# Side-chain recognition between a minibinder and a CoA-binding domain

Target, a bacterial CoA-binding domain-containing protein: MGKKISNMNILFNLKSVAVIGASENEAKLGFHVMKSLTKGGFPGKIIPINPGSKEIMGLKTFPSIAELSYDIDLAIIVLPAKMVPAIFEECLTKGVKGIVLITAGFKEIDDPRGAELHQQLSKIVNKPHVPVMALIPLV

Starting minibinder, 63 residues: SEEEEEEEEEERREARKIVEEAARGRNEDIRFHFAGEPTPEDREFMAYIRPLLMRTLYDFVNN

Structure prediction before any mutation:
């Protein structure tokens, strides 16, 4: 007789989170995202993404989400706004269930560059198979 | 780099504004987008992620 193996700790079925822009530098927002997940007791797998590091807070770190051989439920993006469209597309290609954006410069309505970027992301988000998204425009 | 330091200071300044507005009961900067009507799972996601994001921003501006 075999016993069922289940993950009882994830109420909304998110079993993995990738932090794109993770850091061990306390001056960076990516550090605080990692701290909140690890100290806040996220019960699933936490995967730091940073091309410049091999390990962050005791966790094996990868250069990109595309290099992961397994599925990722949630992607948290904490990168400069100019990098976001390409990374967002990479997350969609990976098939994540949800995306959280924490970025500066996204909310510049009177700046054509900021408004254009917002429109780019809105077009992507309105596609029929886009996952749940939370936006934090640090502007 | 000098450019990265300027971006960090801007991020911290804007994050402080978000945290201060939340303390005054004005918290409209965390927005959720769903392709359709939110499912019960989507609502559980919001209930989990919003406090996590607010704690993250609070720690960022105070450390």
């Amino acid at each position: 007789m075999g016993k069922k193996i289940s993950n009882m700790n994830i109420l909304f079925n998110l079993k993995s989170v990738a932090v794109i822009g993770a850091s061990e530098n306390e001056a960076k927002l990516g550090f605080h995202v990692m701290k909140s997940l690890t100290k806040g007791g996220f019960p699933g797998k936490i995967i730091p993404i940073n091309p410049g590091s091999k390990e962050i807070m005791g966790l094996k770190t990868f250069p990109s989400i595309a290099e992961l051989s397994y599925d990722i439920d949630l992607a948290i993006i904490v990168l400069p706004a100019k990098m976001v469209p390409a990374i967002f597309e990479e997350c969609l290609t990976k098939g994540v269930k949800g995306i959280v954006l924490i970025t500066a410069g996204f909310k510049e309505i009177d700046d054509p560059r900021g408004a254009e970027l917002h429109q780019q992301l809105s077009k992507i988000v309105n596609k029929p198979h886009v996952p749940v998204m939370a936006l934090i425009p640090l502007v | 780099s000098e450019e990265e330091e300027e971006e960090e200071e801007e991020e911290r300044r804007e994050a402080r504004k978000i945290v201060e507005e939340a303390a005054r009961g004005r918290n409209e900067d965390i927005r959720f987008h769903f392709a359709g009507e939110p499912t019960p799972e989507d609502r559980e996601f919001m209930a989990y992620i919003r406090p996590l994001l607010m704690r993250t921003l609070y720690d960022f501006v105070n450390n």

The site combines hydrophobic target strands (L74, V100, I102, V132 to L135), helices bearing F12 and L29 to L37, and loops around K28, P80 and A104. The binder lays its second helix across this surface and pairs a short strand with the target's, while E8 on its first helix forms a salt bridge with target K28.

All structures and binding outcomes here are computational estimates, with no measurement behind them. Each mutant is made from and compared with the working design, the best so far, which is initially the starting sequence.

## Mutant 1

E7K + Y48F + F60L reduces predicted binding. Binder Y48 originally rests against target F12 and F42, and binder F60 against target K28, L29 and H32; position 7 has no steady partner. Trimming both aromatics may weaken this packing, but the mutant has no reliable pose to inspect.

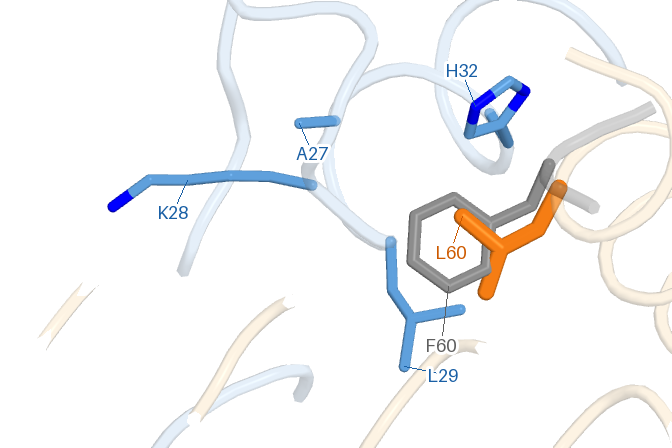
F60L beside target K28, L29 and H32, with the old side chain gray, the new one orange and target residues blue. Dashes in these pictures mark polar contacts in a single prediction; a bond that most other predictions lack is treated as absent in the text.

## Mutant 2

E4T + E41V + F45E is expected to reduce affinity, and its placement is uncertain. Binder E4 has no steady contact, and E41 leans on target F12. The likeliest liability is F45E, which puts a charge where a ring meets hydrophobic target L74 and V132.

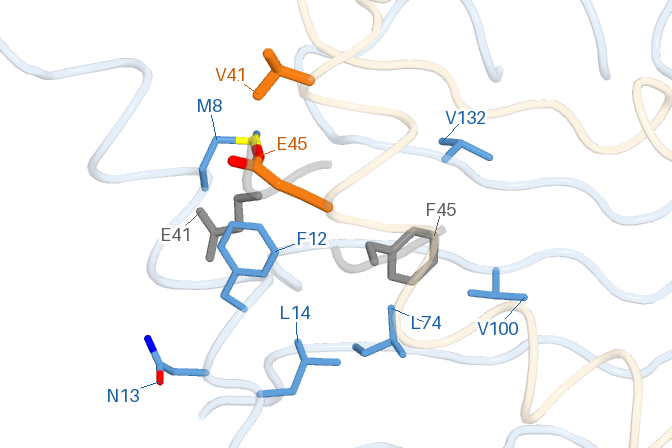
F45E and E41V near target F12, L74 and V132.

## Mutant 3

With D42R + Y48I + L57H, predicted binding is greatly reduced. No dependable pose emerges. Reversing the charge beside target V132, removing the ring against target F12 and F42, and adding polarity near target L29 could each contribute.

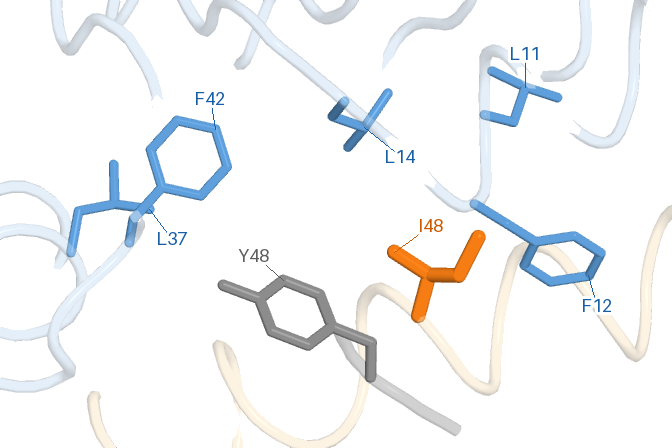
Y48I near target F12, L37 and F42.

## Mutant 4

L52E + L57F + D59E is expected to reduce affinity sharply, and the complex cannot be modelled with confidence. Binder L57 and D59 only graze the target, whereas L52 sits against target S36 and L37. Desolvating a carboxylate there is a plausible cost.

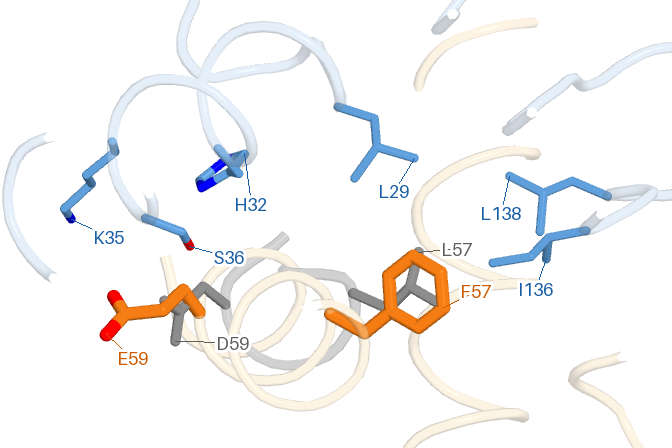
L57F and D59E near target L29, H32, K35 and S36.

## Mutant 5

For F32W + Y48W + L52R, predicted binding is reduced. The pose shifts, moving the binder's ring at 32 from target A134 to M133. Binder W48 retains target F12 and F42, but R52 loses target L37 and only brushes S36 and G40, suggesting that arginine replaces leucine's packing poorly.

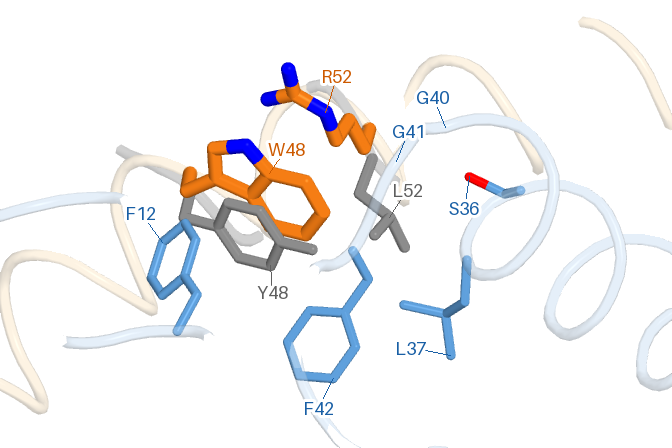
Y48W and L52R near target F12, S36, L37 and F42.

## Mutant 6

I18L + E44V + F45W leaves predicted binding essentially unchanged. In a shifted pose, binder W45 spreads across target L14, L74, G98, V100, P131 and M133, while V44 trades target F12 for N13 and L18 has no steady partner. Binder I49 loses target V100, so the indole may merely redistribute packing.

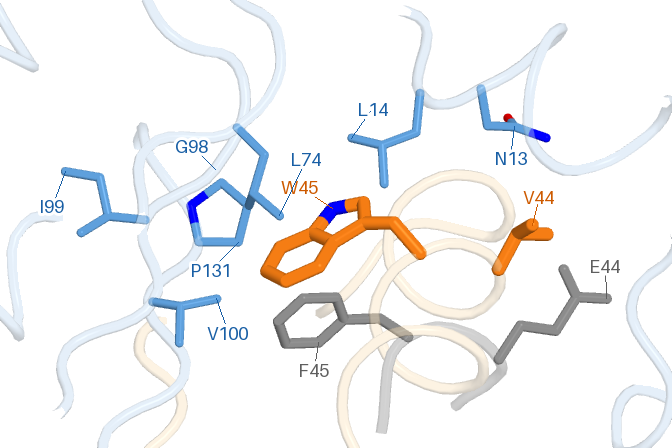
F45W and E44V near target N13, L14, L74 and V100.

## Mutant 7

E7I + E8W + D59N is expected to reduce affinity. Binder I7 and W8 reach target P80 as the pose moves, and N59 remains peripheral. W8 also lies against target K28 but cannot keep the salt bridge, and binder I49 leaves target V100. These losses may outweigh the added hydrophobic contact.

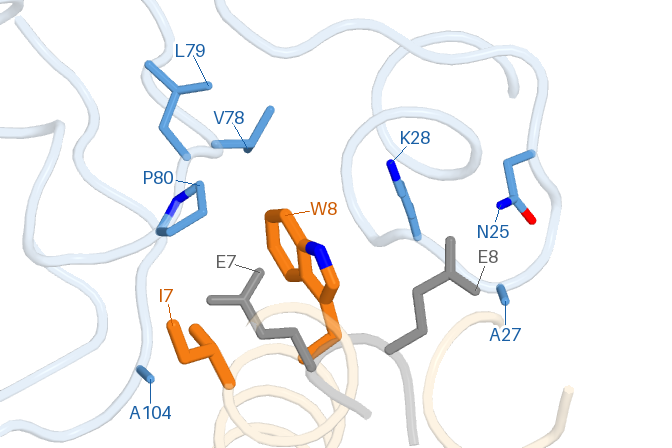
E8W and E7I near target K28, P80 and A104.

## Mutant 8

Predicted binding is about the same with H33N + E41Y + L53A. Binder N33 loses histidine's packing and backbone hydrogen bond with target M133. As the binder resettles, Y41 moves from target F12 to L11 and P131, and A53 meets target L135 instead of V100 and I102. New contacts from the first helix may compensate.

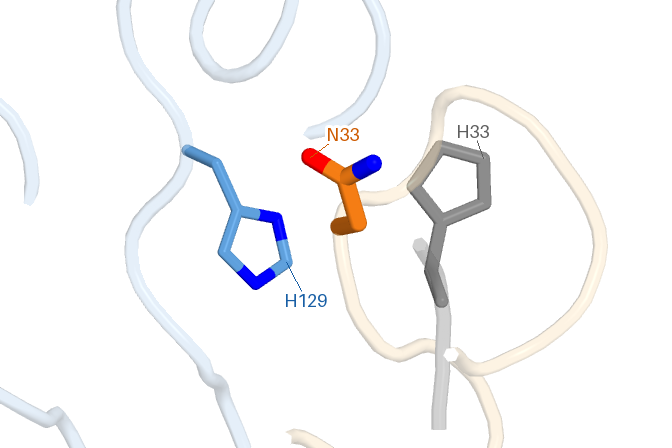
H33N near target H129, with the old binder laid onto the new pose.

## Mutant 9

F34W + Y48W + F60E greatly reduces predicted binding and leaves no trustworthy pose. The binder's rings beside target V132 and F42 grow, while the ring covering target K28, L29 and H32 becomes an acid. A neighbouring lysine may be insufficient compensation for lost nonpolar surface.

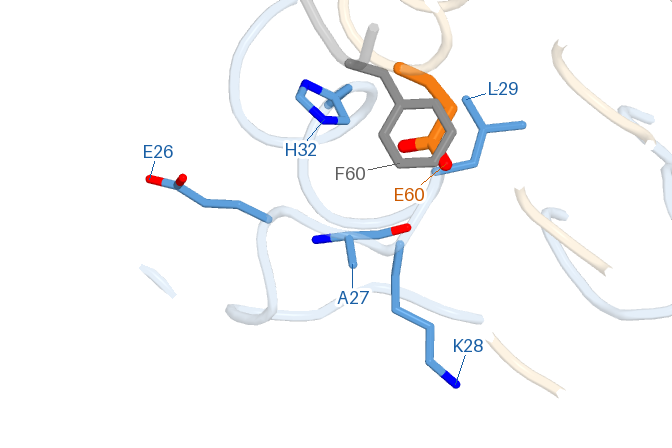
F60E beside target K28, L29 and H32.

## Mutant 10

F32L + L57S is expected to reduce affinity substantially. The substitutions shrink the binder side chain against target A134 and put a hydroxyl near target L29, I136 and L138. Both remove hydrophobic bulk, though without a credible pose their effects remain speculative.

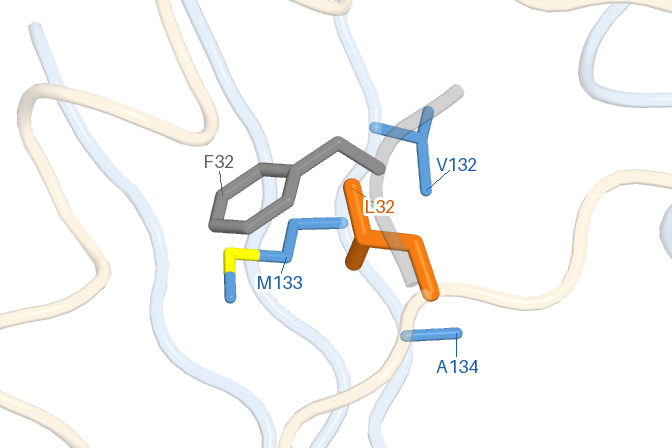
F32L beside target V132, M133 and A134.

## Mutant 11

With A35L + E44I + L57F, predicted binding is effectively unchanged. Binder L35 reaches target F88, F106, L121 and V132, where alanine only grazed V130. I44 adds target M8 to F12, and F57 settles against target L29, I102 and L135. The pose shifts and binder I49 loses target V100, but the contacts do not fully explain the absence of a gain.

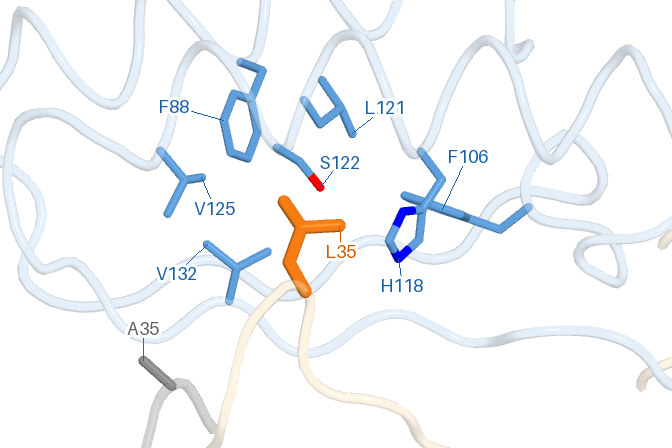
A35L among target F88, F106, L121 and V132, with the old binder laid onto the new pose.

## Mutant 12

E3G + E44Q + L52M makes little difference to predicted binding. Binder position 3 stays free, and Q44 loosens from target F12. Despite a shifted pose, M52 keeps target S36 and L37, consistent with that patch accepting another flexible, nonpolar side chain.

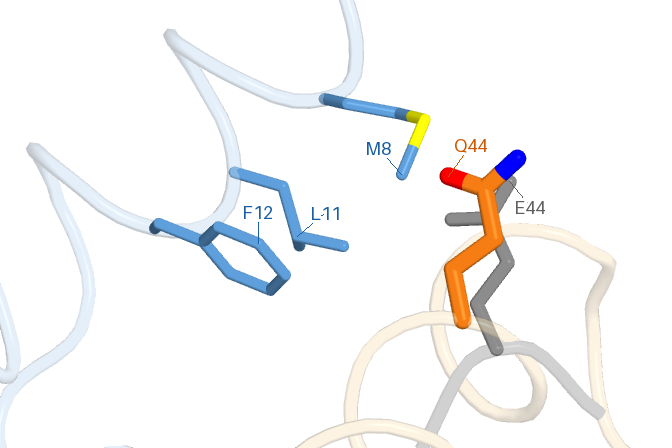
E44Q near target M8, L11 and F12.

## Mutant 13

D29G + E41G greatly improves predicted binding and becomes the working design. Binder position 29, in a loop, still only skims target L135 and I136. Position 41 withdraws from target F12, and binder E11 gains target L29. Removing acids near hydrophobic surface, or freeing the backbone, may help, but the contacts alone do not account for so large a gain.

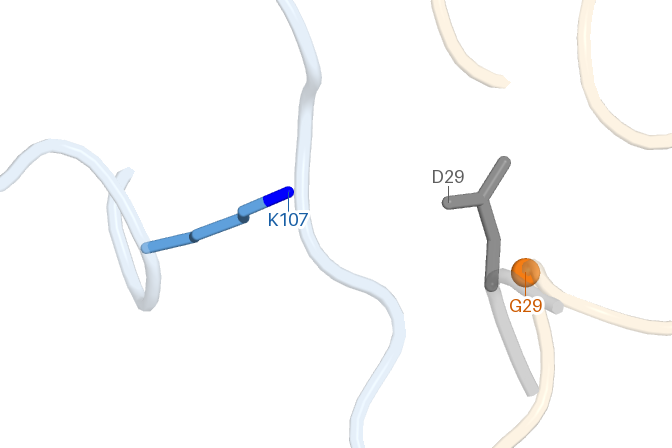
D29G with target K107.

## Mutant 14

R31Q + F34L reduces predicted binding relative to the new working design. Binder Q31 gains a backbone hydrogen bond to target A134, and L34 meets target H129, V130 and P131 where phenylalanine had no steady partner. Binder E14 loses target L138; otherwise the contacts offer little explanation.

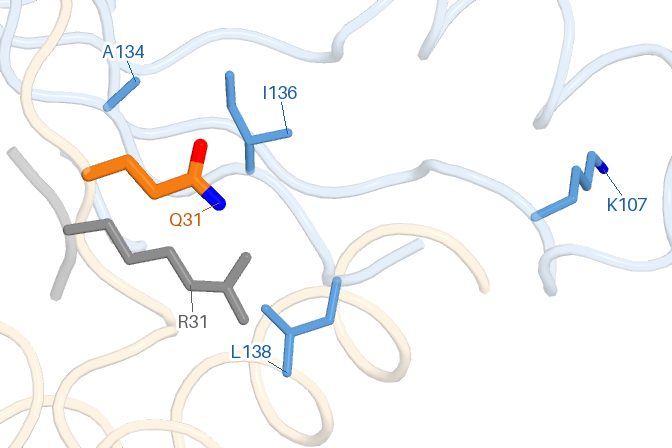
R31Q near target K107, A134, I136 and L138.

## Mutant 15

E7F + E8Q is expected to reduce affinity. Binder F7 finds target P80 and A104, but Q8 gives up the salt bridge and most of its packing with target K28. The new ring apparently fails to repay that loss.

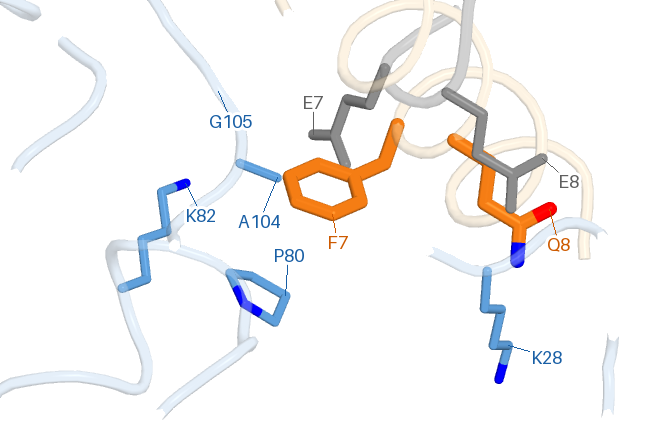
E7F and E8Q near target K28, P80 and A104.

## Mutant 16

Under E14P + T56S + D59N, predicted binding is greatly reduced. Binder S56 keeps threonine's contacts with target H32, V33 and S36, and N59 gains packing on H32. P14 trades target L138 for P137, and proline may distort the first helix: the pose shifts, and binder E8 and E11 lose their holds on target K28 and L29.

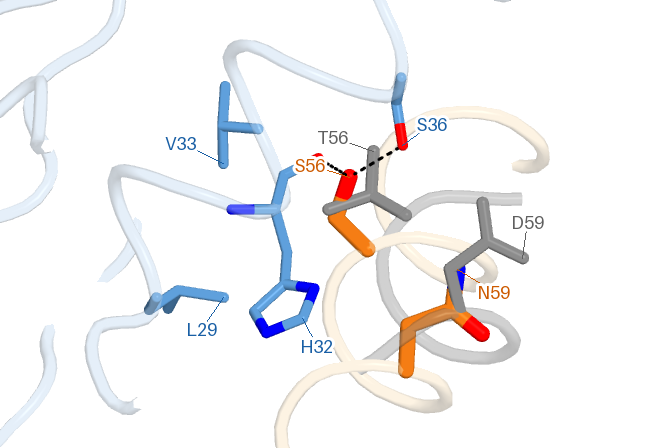
T56S and D59N beside target H32, V33 and S36.

## Mutant 17

F32T + F45Y is expected to reduce affinity markedly. Binder position 32 touches the target strand only lightly before and after. Y45 keeps target L74 and exchanges F12 for L14, G98 and P131. A hydroxyl in these largely nonpolar surroundings may be costly, as may losing the ring at 32.

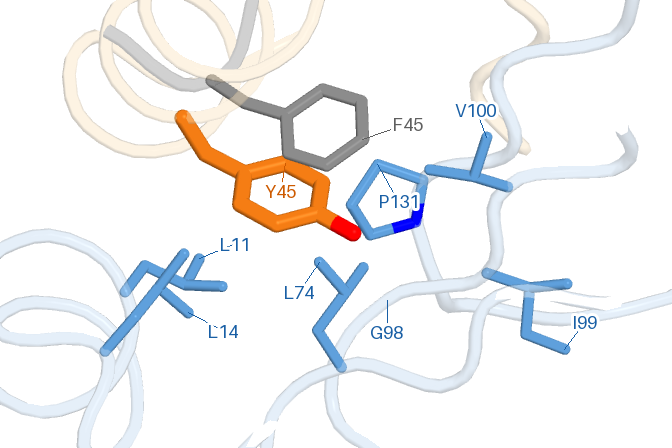
F45Y near target L14, L74, G98 and P131.

## Mutant 18

E7F + E8Q + E11L improves predicted binding and is carried forward. Binder L11 keeps glutamate's contact with target L29 and adds T103 and A104. F7 covers target L79, P80 and A104, while Q8, lacking the salt bridge, packs against target K28 and hydrogen-bonds to the L29 backbone.

Only E11L separates this from mutant 15, so it makes the difference in this background. Replacing a partly buried acid with leucine probably seats the first helix better.

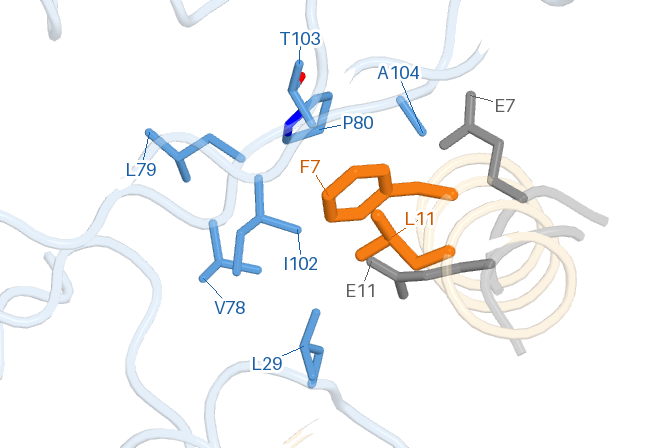
E11L and E7F near target L29, L79, P80, T103 and A104.

## Mutant 19

F34L + P40E + L57F is expected to enhance affinity and becomes the working design. Binder L34 extends its contact from target P131 to H129 and V130, and F57 adds target I102 to L29 and L135. Position 40 remains out of contact, while binder L53 regains target V100. F34L and L57F both appeared in earlier mutants without a gain, so any benefit may depend on the accompanying substitutions.

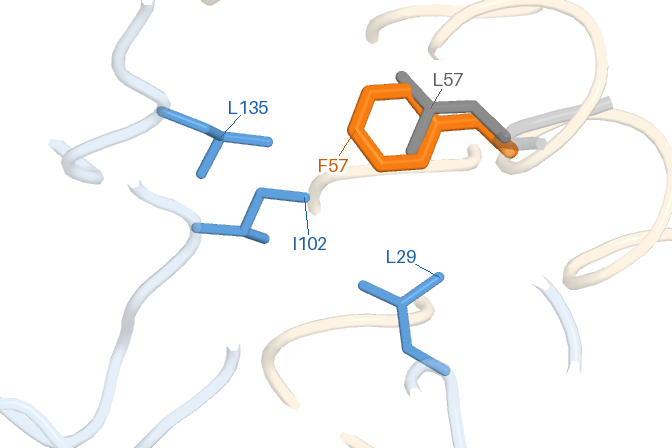
L57F against target L29, I102 and L135.

## The final design

Mutant 19 is the best overall: SEEEEEFQEELRREARKIVEEAARGRNEGIRFHLAGEPTEGDREFMAYIRPLLMRTFYDFVNN

It carries E7F + E8Q + E11L + D29G + F34L + P40E + E41G + L57F. Its modelled interface is confident, and predicted binding is greatly improved over the start.

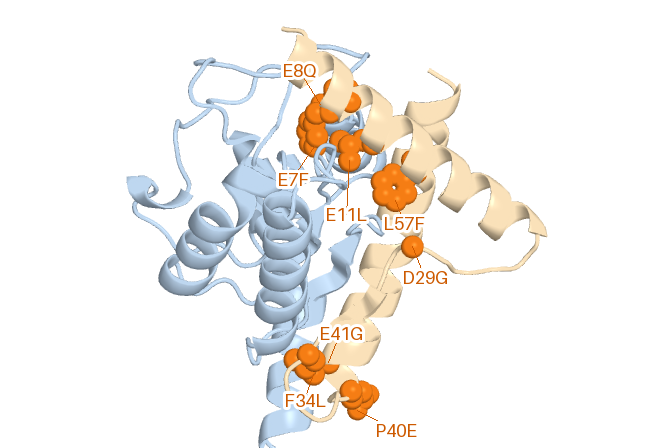
The final complex, with the target pale blue, the binder pale orange and side chains that differ from the start as orange spheres.

## What the target wants

The predictions favor a largely hydrophobic second helix. Binder F45, I49 and L53 cover the surface formed by target L74, V100 and M133, and F57 meets target L29, I102 and L135. Aromatic Y48 and F60 lie against target F42 and H32, respectively. Position 52 suits leucine or methionine beside target L37, and the hydroxyl of T56 bonds to target S36.

On the first helix, the clearest preference is leucine at 11, which joins F7 against the target's A104 loop. Binder R31 and H33 pair through their backbones with target A134 and V132, supported by F32 and L34 on target P131. Glycines at 29 and 41 are favored as a pair.

The predictions discourage charge at binder positions 45, 52 and 60, polar residues at 57, proline at 14, replacing F32 or Y48, and giving up the E8 salt bridge without leucine at 11. Each warning comes from combined substitutions and is therefore tentative. Additional contacts alone do not ensure better predicted binding.